# Side-chain edits in a minibinder against molybdopterin synthase

The starting design is a 94-residue minibinder that lays two helices against the catalytic subunit of molybdopterin synthase from Planctomycetota. Every structure and binding effect described here is computed, and none has been measured.

Target sequence: MSPHHLVQLTDDAIDCVPLMAWIADPDVGAHAWFLGVTRRTTGDRVTQLLSYEAHRPMATQELRRLASEAIKRFELTKLVIVHRLGEVPVGEASVALGCSSPHRKQSFAALPWIMDQLKTDVPIWKRETFTDGSTQWMHPNESPSAPSHSSELDSDEPDLRISN

Starting binder: MNIREYKAMKEREAEREKQALFKEYDELEEQLKEAKEKGESEEKIKEIQDKAEAFRARFRVFKRKSMKMFKVIDAQQRIEDARENGGAEALLNN

Predicted complex (target, then binder):
Amino acid sequence: MSPHHLVQLTDDAIDCVPLMAWIADPDVGAHAWFLGVTRRTTGDRVTQLLSYEAHRPMATQELRRLASEAIKRFELTKLVIVHRLGEVPVGEASVALGCSSPHRKQSFAALPWIMDQLKTDVPIWKRETFTDGSTQWMHPNESPSAPSHSSELDSDEPDLRISN
Amino acid sequence: MNIREYKAMKEREAEREKQALFKEYDELEEQLKEAKEKGESEEKIKEIQDKAEAFRARFRVFKRKSMKMFKVIDAQQRIEDARENGGAEALLNN
């Protein structure tokens, strides 16, 4: 375990209290936290639960790489990334992401960047089950995006299939 | 083929491709572990690490394309579901 980051995949509910204590440091002036929580509403449907699966060895390695890069890029003091796997009921957190830094701007800038990289790089997938019994397989950790900044207009992206 | 059947077909295809990618990753990690245990040269270990890095780049491409495809499929399914509900209500009211 690095003295500067804590990365974990867990099958249990995320307990944030010890995590919040872990990122403290006498030279830290700011803590910032993001919790990804299962919402009851997705569009016009009511969510019963989310289910998360991962390729655990690769997901762990990618989370560690991401944590190390974020610390260097944003000059963070400490960083926590915990992702829950399995069924996550409405109101419970699937991800806890926390960081600490001397000043607030470093931590505030890091959170959205880390989440975007997590969704792109980390092999964690979710399935959403609604109260009407329907399901939606949301690959991978996708959330609705605004067209203005994450536009699918990047037509230059190569049409690559993963080949043998 | 209706949208629900099309989605199920694409889900099976994506699942098969995902599992094949995970097997490839596991094989690379096993090769790296064995090379380190046998005391293979630094050059051999670097070669395996480079393959793993290239694999991670290919995986990101797969993941992004899968996300875009299912976003489109899910939007199409929502449209078809809305039409079927509206159509059924119109028929019942006539």
């Amino acid at each position: 375990m690095s003295p500067h980051h804590l990365v974990q995949l867990t099958d249990d509910a995320i307990d944030c209290v010890p995590l919040m204590a872990w990122i403290a440091d006498p030279d830290v002036g700011a803590h910032a936290w993001f919790l990804g929580v299962t919402r009851r509403t997705t569009g016009d449907r009511v969510t019963q639960l989310l289910s998360y699966e991962a390729h655990r060895p690769m997901a762990t390695q990618e989370l560690r790489r991401l944590a190390s890069e974020a610390i260097k890029r944003f000059e963070l003091t400490k960083l926590v990334i915990v992702h829950r796997l399995g069924e996550v009921p409405v109101g419970e957190a699937s991800v806890a992401l926390g960081c600490s830094s001397p000043h607030r701007k470093q931590s505030f800038a890091a959170l959205p960047w880390i989440m975007d990289q997590l969704k792109t790089d980390v092999p964690i997938w979710k399935r959403e089950t609604f109260t009407d019994g329907s399901t939606q397989w949301m690959h991978p950790n996708e959330s609705p995006s605004a067209p203005s900044h994450s536009s699918e207009l990047d037509s230059d992206e190569p049409d690559l299939r993963i080949s043998n | 083929m209706n949208i629900r059947e099309y989605k199920a077909m694409k889900e099976r295809e994506a699942e098969r491709e995902k599992q094949a990618l995970f097997k490839e990753y596991d094989e690379l990690e096993e090769q790296l572990k064995e090379a380190k245990e046998k005391g293979e040269s630094e050059e051999k270990i670097k070669e395996i690490q480079d393959k793993a890095e290239a694999f991670r780049a290919r995986f990101r491409v797969f993941k992004r394309k899968s996300m875009k495809m299912f976003k489109v499929i899910d939007a199409q399914q929502r449209i078809e579901d809305a039409r079927e509900n509206g159509g059924a209500e119109a028929l019942l009211n006539n």

On binder helix 1, Phe22 and Tyr25 cover a largely nonpolar target patch of His55, Pro57, Met58, Pro123 and Trp125. Helix 2 adds Phe55 and Phe59 to that patch, pairs Arg56 with target Glu62, and runs on past target Pro140. Each variant carries one binder edit and is compared with the parent sequence, meaning the best design so far.

## 1. Val61→Trp

The calculation is indifferent to Val61→Trp. The binder shifts, but neither the small valine nor the bulky indole makes a lasting target contact from this spot on helix 2. The parent sequence keeps valine.

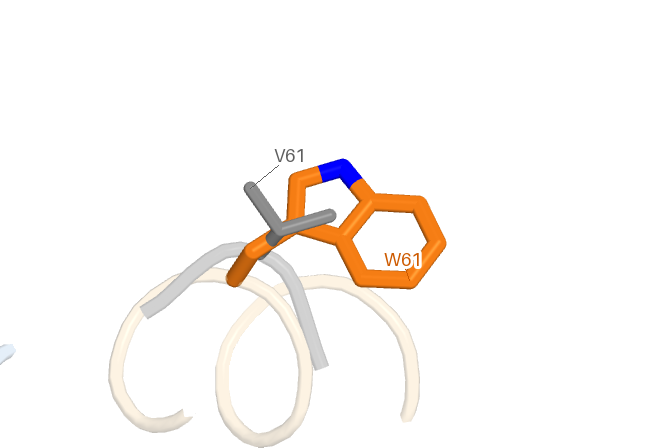
Binder Val61→Trp, with the old binder overlaid on the new pose, the old side chain gray and the new one orange; target residues, otherwise blue, are too distant to appear. Only one of the repeated predictions is pictured each time, with dashes for its possible hydrogen bonds; some don't hold up in repeat predictions, and the text doesn't count them.

## 2. Lys63→Gln

Lys63→Gln comes out about level with the parent sequence and is not kept. From helix 2, lysine donates hydrogen bonds to the backbone of target Lys119 and Val122 and rests against Thr120, Val122 and Pro140. Glutamine trades all this for contact with target His139, so those hydrogen bonds may be worth less than they look.

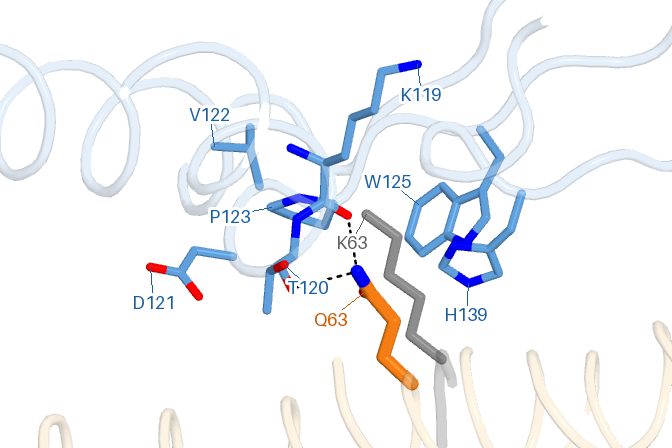
Binder Lys63→Gln among target residues including Lys119, Thr120, Val122 and His139.

## 3. Arg78→Tyr

Arg78→Tyr is neither favored nor disfavored, so arginine stays. Far along helix 2, neither side chain holds a target contact, which probably explains why exchanging a charge for an aromatic ring matters so little.

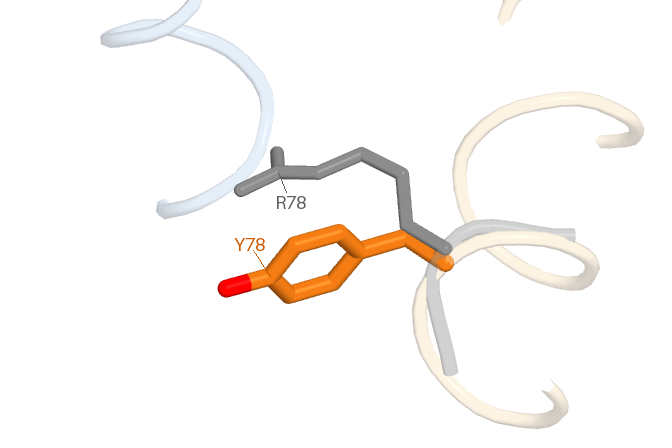
Binder Arg78→Tyr, with the old binder overlaid on the new pose and no target residue near enough to draw.

## 4. Phe70→Met

Phe70→Met leaves the prediction essentially unchanged and is set aside. On helix 2, phenylalanine has no regular partner, whereas the flexible methionine reaches target Trp137. The shifted pose also puts binder Arg56 near target Arg65 and binder Arg78 near target Arg45, and that repulsion may offset the new packing.

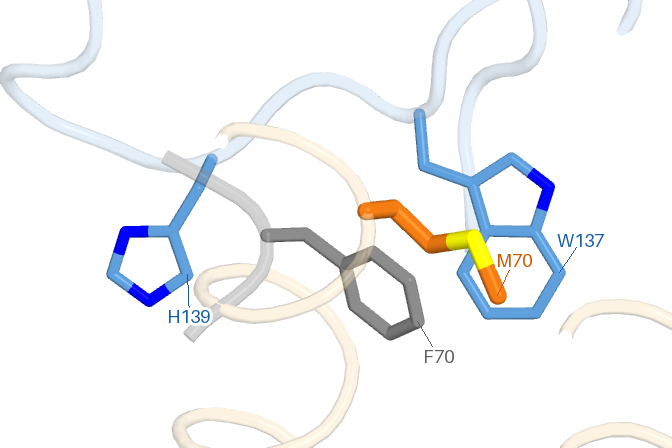
Binder Phe70→Met beside target Trp137 and His139.

## 5. Lys63→Ile

The calculation shows no real preference for Lys63→Ile, and lysine remains. Isoleucine's side chain cannot hydrogen-bond to the target backbone and only grazes target Trp125 and Pro140. Binder Phe22 gains contact with target Met58, while binder Arg56 loses its salt bridge to target Glu62. With both a polar and a nonpolar replacement tolerated, the lysine appears dispensable.

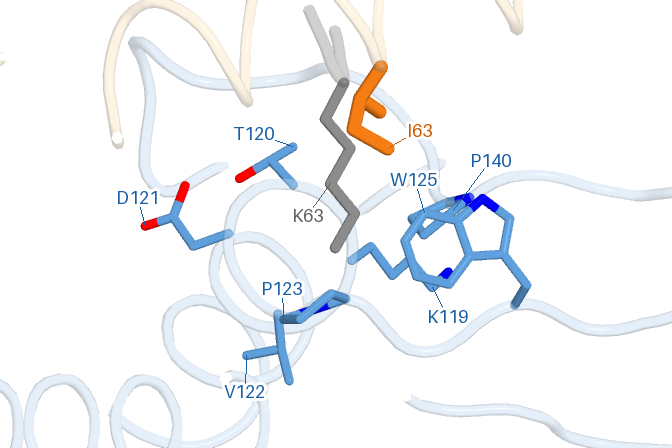
Binder Lys63→Ile with target Lys119 through Pro123, Trp125 and Pro140.

## 6. Arg64→Lys

Arg64→Lys makes no appreciable difference and is not adopted. Both cationic side chains lack a consistent target partner at this helix 2 position. As the pose adjusts, binder Arg56 moves against target Arg65, and binder Tyr25 gives up its hydrogen bond to target Gln61 at no evident net cost.

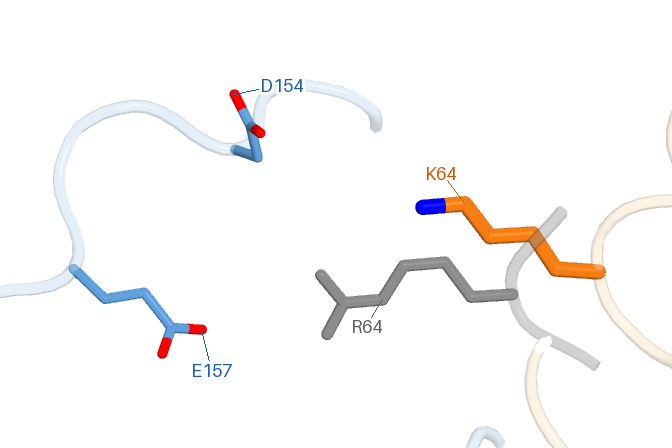
Binder Arg64→Lys with target Asp154 and Glu157.

## 7. Phe70→Leu

With Phe70→Leu, the variant roughly ties the parent sequence, which stands. Like methionine, leucine finds target Trp137, while binder Arg56 presses against the like-charged target Arg65. Neither aliphatic replacement turns contact with that tryptophan into a predicted gain.

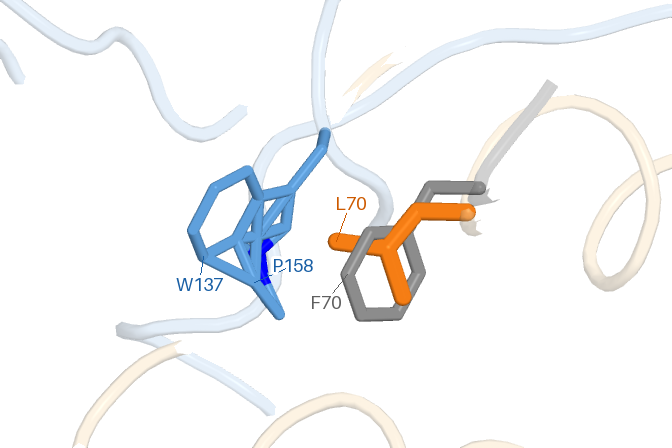
Binder Phe70→Leu with target Trp137 and Pro158, the old binder overlaid on the new pose.

## 8. Tyr25→Met

Tyr25→Met is disfavored by the calculation, so tyrosine stays. Its ring spreads from helix 1 across target His55, Pro57 and Met58, with a hydrogen bond to Gln61. Methionine retains only target His55 and Met58. In addition, binder Phe22 slips off target Pro123, and binder Glu53 approaches the like-charged target Glu62. A narrow, flexible chain seems a poor substitute for a broad ring here.

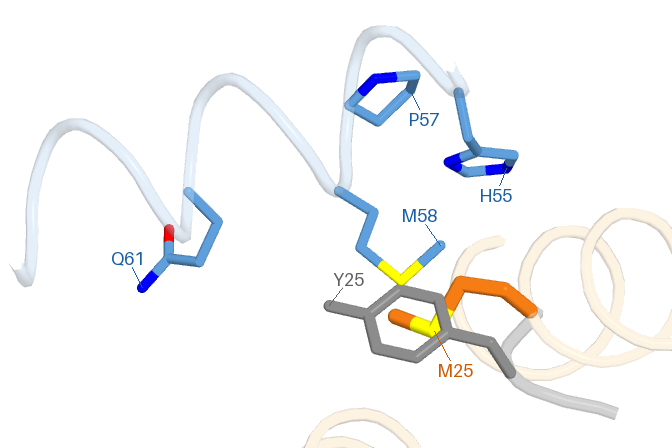
Binder Tyr25→Met with target His55, Pro57, Met58 and Gln61.

## 9. Arg56→Glu

The calculation strongly disfavors Arg56→Glu, and the edit is dropped. Arginine extends from helix 2 along target Met58 and forms a salt bridge with Glu62. The variant cannot be placed reliably, so its contacts are unknown. Repulsion from target Glu62 is a plausible cause, especially since variant 5 lost the salt bridge without suffering overall.

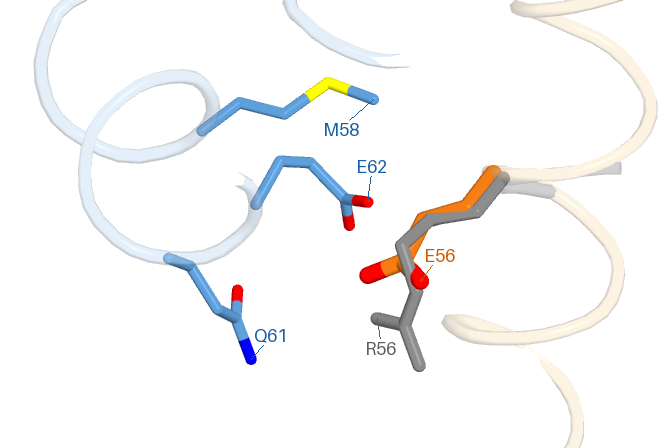
Binder Arg56→Glu, with the variant overlaid on the earlier pose beside target Met58, Gln61 and Glu62.

## 10. Arg64→Glu

Arg64→Glu is about neutral in the calculation and is not carried forward. Neither residue engages the target consistently, although the shift separates binder Tyr25 from target His55 and binder Arg60 from target Asp121. Charge reversal is presumably easier to absorb here than at binder position 56 because this arginine has no fixed partner in the parent sequence.

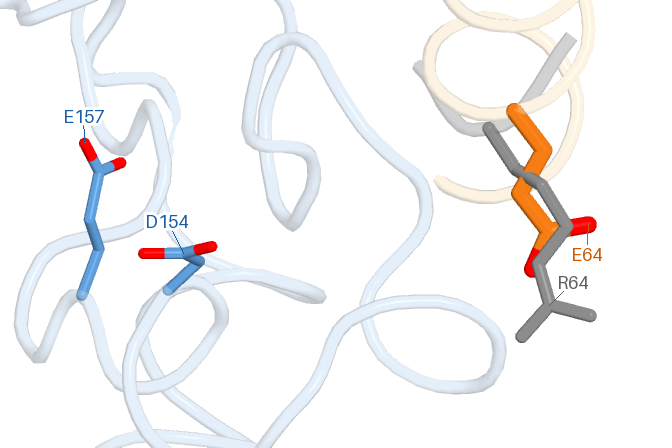
Binder Arg64→Glu with target Asp154 and Glu157.

## 11. Lys71→Leu

Lys71→Leu fares about as well as the parent sequence, so lysine is retained. Leucine gives this previously unengaged helix 2 position a nonpolar contact with target Pro140, and binder Arg64 settles against target Thr120. The contacts do not explain why the extra packing brings no benefit.

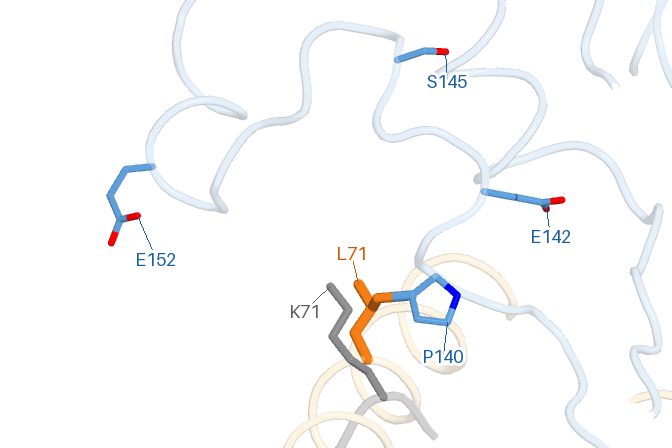
Binder Lys71→Leu with target Pro140, Glu142, Ser145 and Glu152.

## 12. Leu21→Ile

Leu21→Ile is favored by the calculation and enters the parent sequence. Leucine has no stable target contact from helix 1, and isoleucine only brushes target Met58. Around it, binder Phe22 gains packing against that methionine as binder Phe55 loses it, and binder Tyr25 loses its hydrogen bond to target Gln61. Isoleucine branches closer to the backbone, so it may help indirectly by reseating the nearby aromatic rings.

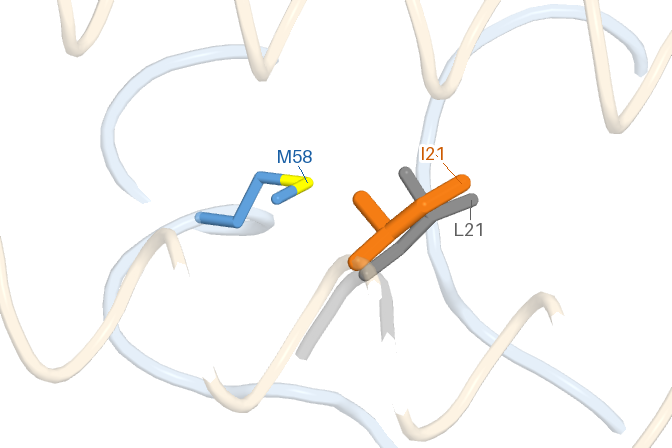
Binder Leu21→Ile near target Met58, the old binder overlaid on the new pose.

## 13. Gln77→Glu

Against the new parent sequence, Gln77→Glu is disfavored and discarded. Neither the amide nor the acid maintains a target contact from this part of helix 2. Binder Phe55 returns to target Met58 and binder Arg56 leaves target Gln61, but these changes offer no clear explanation.

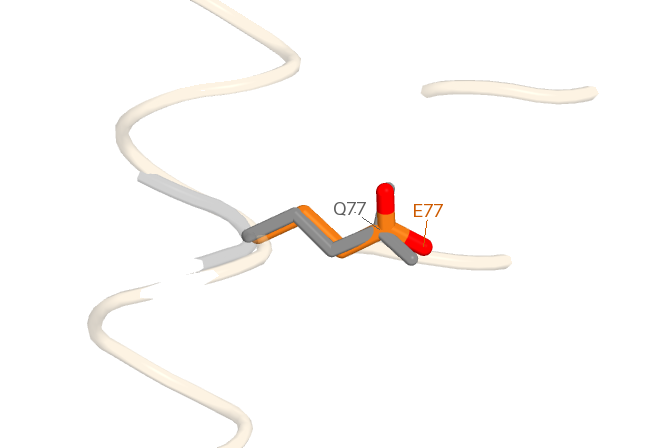
Binder Gln77→Glu, with the old binder overlaid on the new pose and no target residue within drawing range.

## 14. Met67→Trp

The calculation disfavors Met67→Trp, leaving methionine in place. Methionine reaches from helix 2 to the target loop at Pro140 and Asn141, while tryptophan finds no lasting partner. The rigid indole may be too bulky to follow that loop. A new hydrogen bond from binder Lys63 to the backbone of target Ile124 evidently does not compensate.

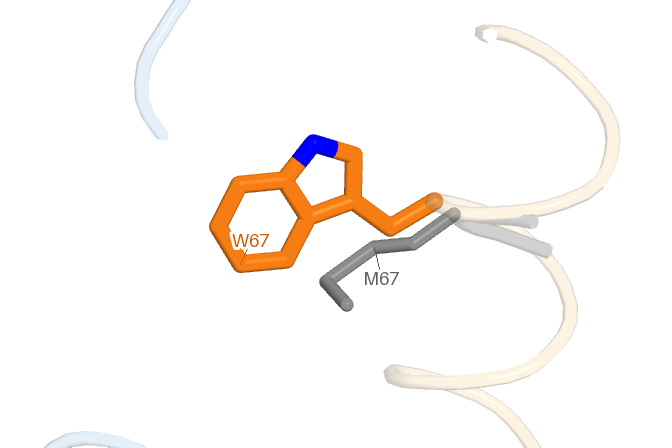
Binder Met67→Trp, with the old binder overlaid on the new pose and no target residue close enough to show.

## 15. Tyr25→Ile

Tyr25→Ile is heavily disfavored and is rejected. Where tyrosine covers target His55, Pro57 and Met58, the shorter isoleucine merely skims His55 and Met58. Binder Asp26 gains packing against target His55, but binder Phe22 loses target Met58, and binder Arg56 loses both packing and its salt bridge with target Glu62. The parent sequence already lacks the hydrogen bond to target Gln61, so the ring's breadth is probably what both tyrosine replacements miss.

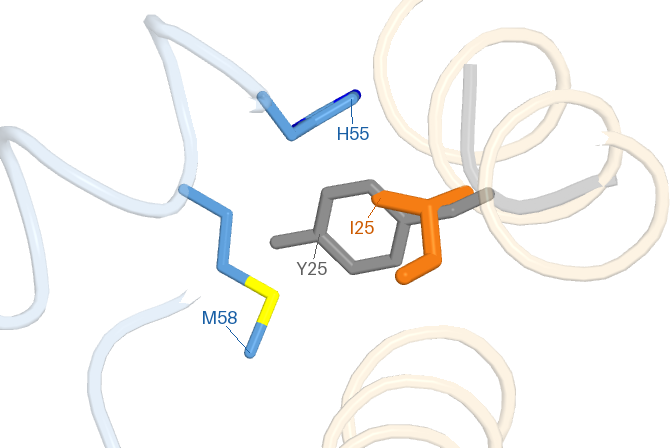
Binder Tyr25→Ile with target His55 and Met58, the old binder overlaid on the new pose.

## 16. Asp74→Ser

Asp74→Ser is disfavored by the calculation, so aspartate remains. On helix 2 it sits near the like-charged target Glu142, while serine has no regular partner. Removing that repulsion comes with a shifted pose, in which binder Phe22 and Arg56 leave target Met58, binder Phe55 returns to it, and Arg56 also loses target Gln61. Target Glu53 gains a salt bridge with binder Lys18 but also nears binder Glu15. The disturbed central packing may outweigh any local relief.

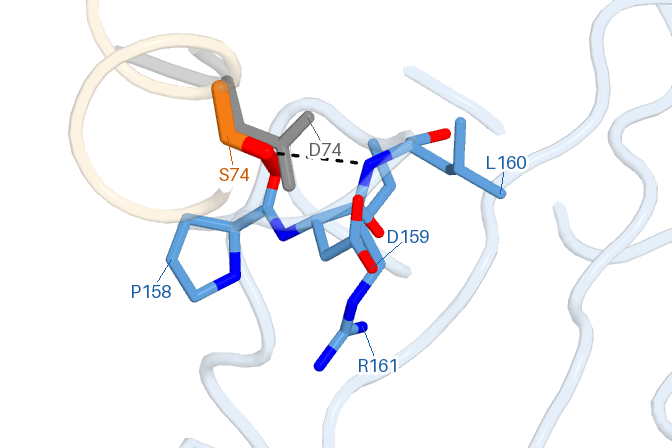
Binder Asp74→Ser with target Pro158, Asp159, Leu160 and Arg161, the old binder overlaid on the new pose.

## 17. Glu29→Leu

The calculation favors Glu29→Leu, which joins Ile21 in the parent sequence. One turn along helix 1 from Tyr25, glutamate has no consistent target contact, whereas leucine rests on target Pro57. Proline's nonpolar ring suits a hydrocarbon neighbor, so the edit likely extends the hydrophobic interface. Binder Met67 also picks up target Lys119.

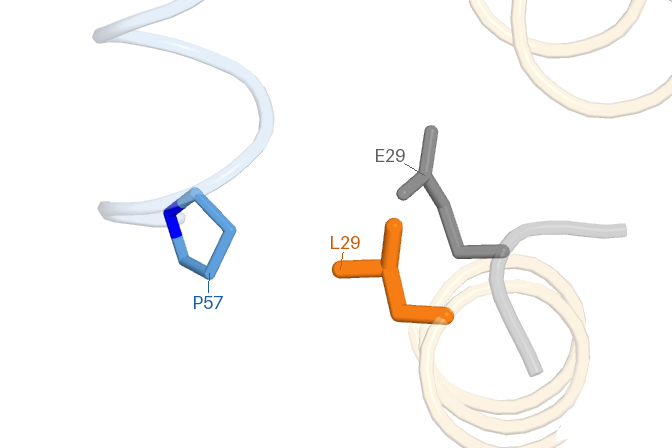
Binder Glu29→Leu beside target Pro57.

## 18. Phe55→Val

Phe55→Val is favored and is carried forward. Both side chains make only glancing contact with target Met58 from helix 2, and the adjusted pose brings binder Phe70 against target His139. Trimming an underused ring may let the helices settle better, though the local contacts do not establish that.

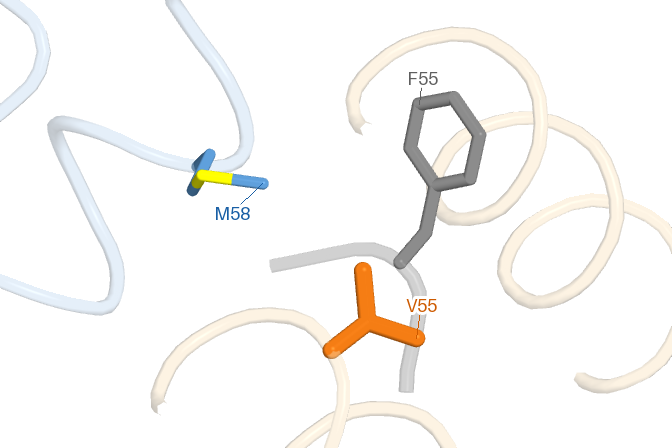
Binder Phe55→Val beside target Met58.

## The resulting design and what the target wants

The best design overall is variant 18, which combines Leu21→Ile, Glu29→Leu and Phe55→Val. The calculation strongly favors it over the start and models its interface with confidence.

Final binder: MNIREYKAMKEREAEREKQAIFKEYDELLEQLKEAKEKGESEEKIKEIQDKAEAVRARFRVFKRKSMKMFKVIDAQQRIEDARENGGAEALLNN

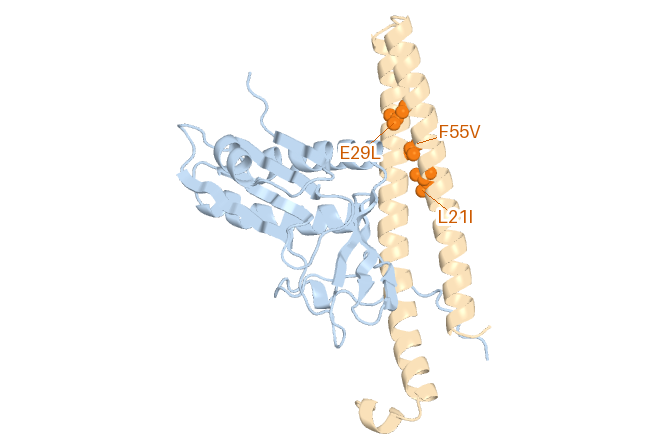
The whole final complex, with the target pale blue, the binder pale orange and the side chains that differ from the start as orange spheres.

The predictions favor broad nonpolar coverage of target His55, Pro57, Met58, Pro123 and Trp125. Binder position 25 appears to need its aromatic ring, and leucine at 29 extends the coverage of target Pro57. Binder Phe22 and Phe59 share this patch and Asp26 hydrogen-bonds to target His55, though none of the three was edited. At the margin of target Met58, the beta-branched binder residues Ile21 and Val55 are preferred.

On helix 2, the predictions favor arginine over glutamate at 56, facing target Glu62, and flexible methionine over tryptophan at 67, beside target Pro140. The final model also has salt bridges from binder Arg60 to target Glu62 and from binder Arg64 to target Asp121. Binder positions 61, 63, 64, 70, 71 and 78 tolerate the edits tried in the starting design.

By the same predictions, the binder edits to avoid are an aliphatic residue at 25, an acid at 56 and a bulky ring at 67, along with Asp74→Ser and Gln77→Glu, whose costs are harder to explain.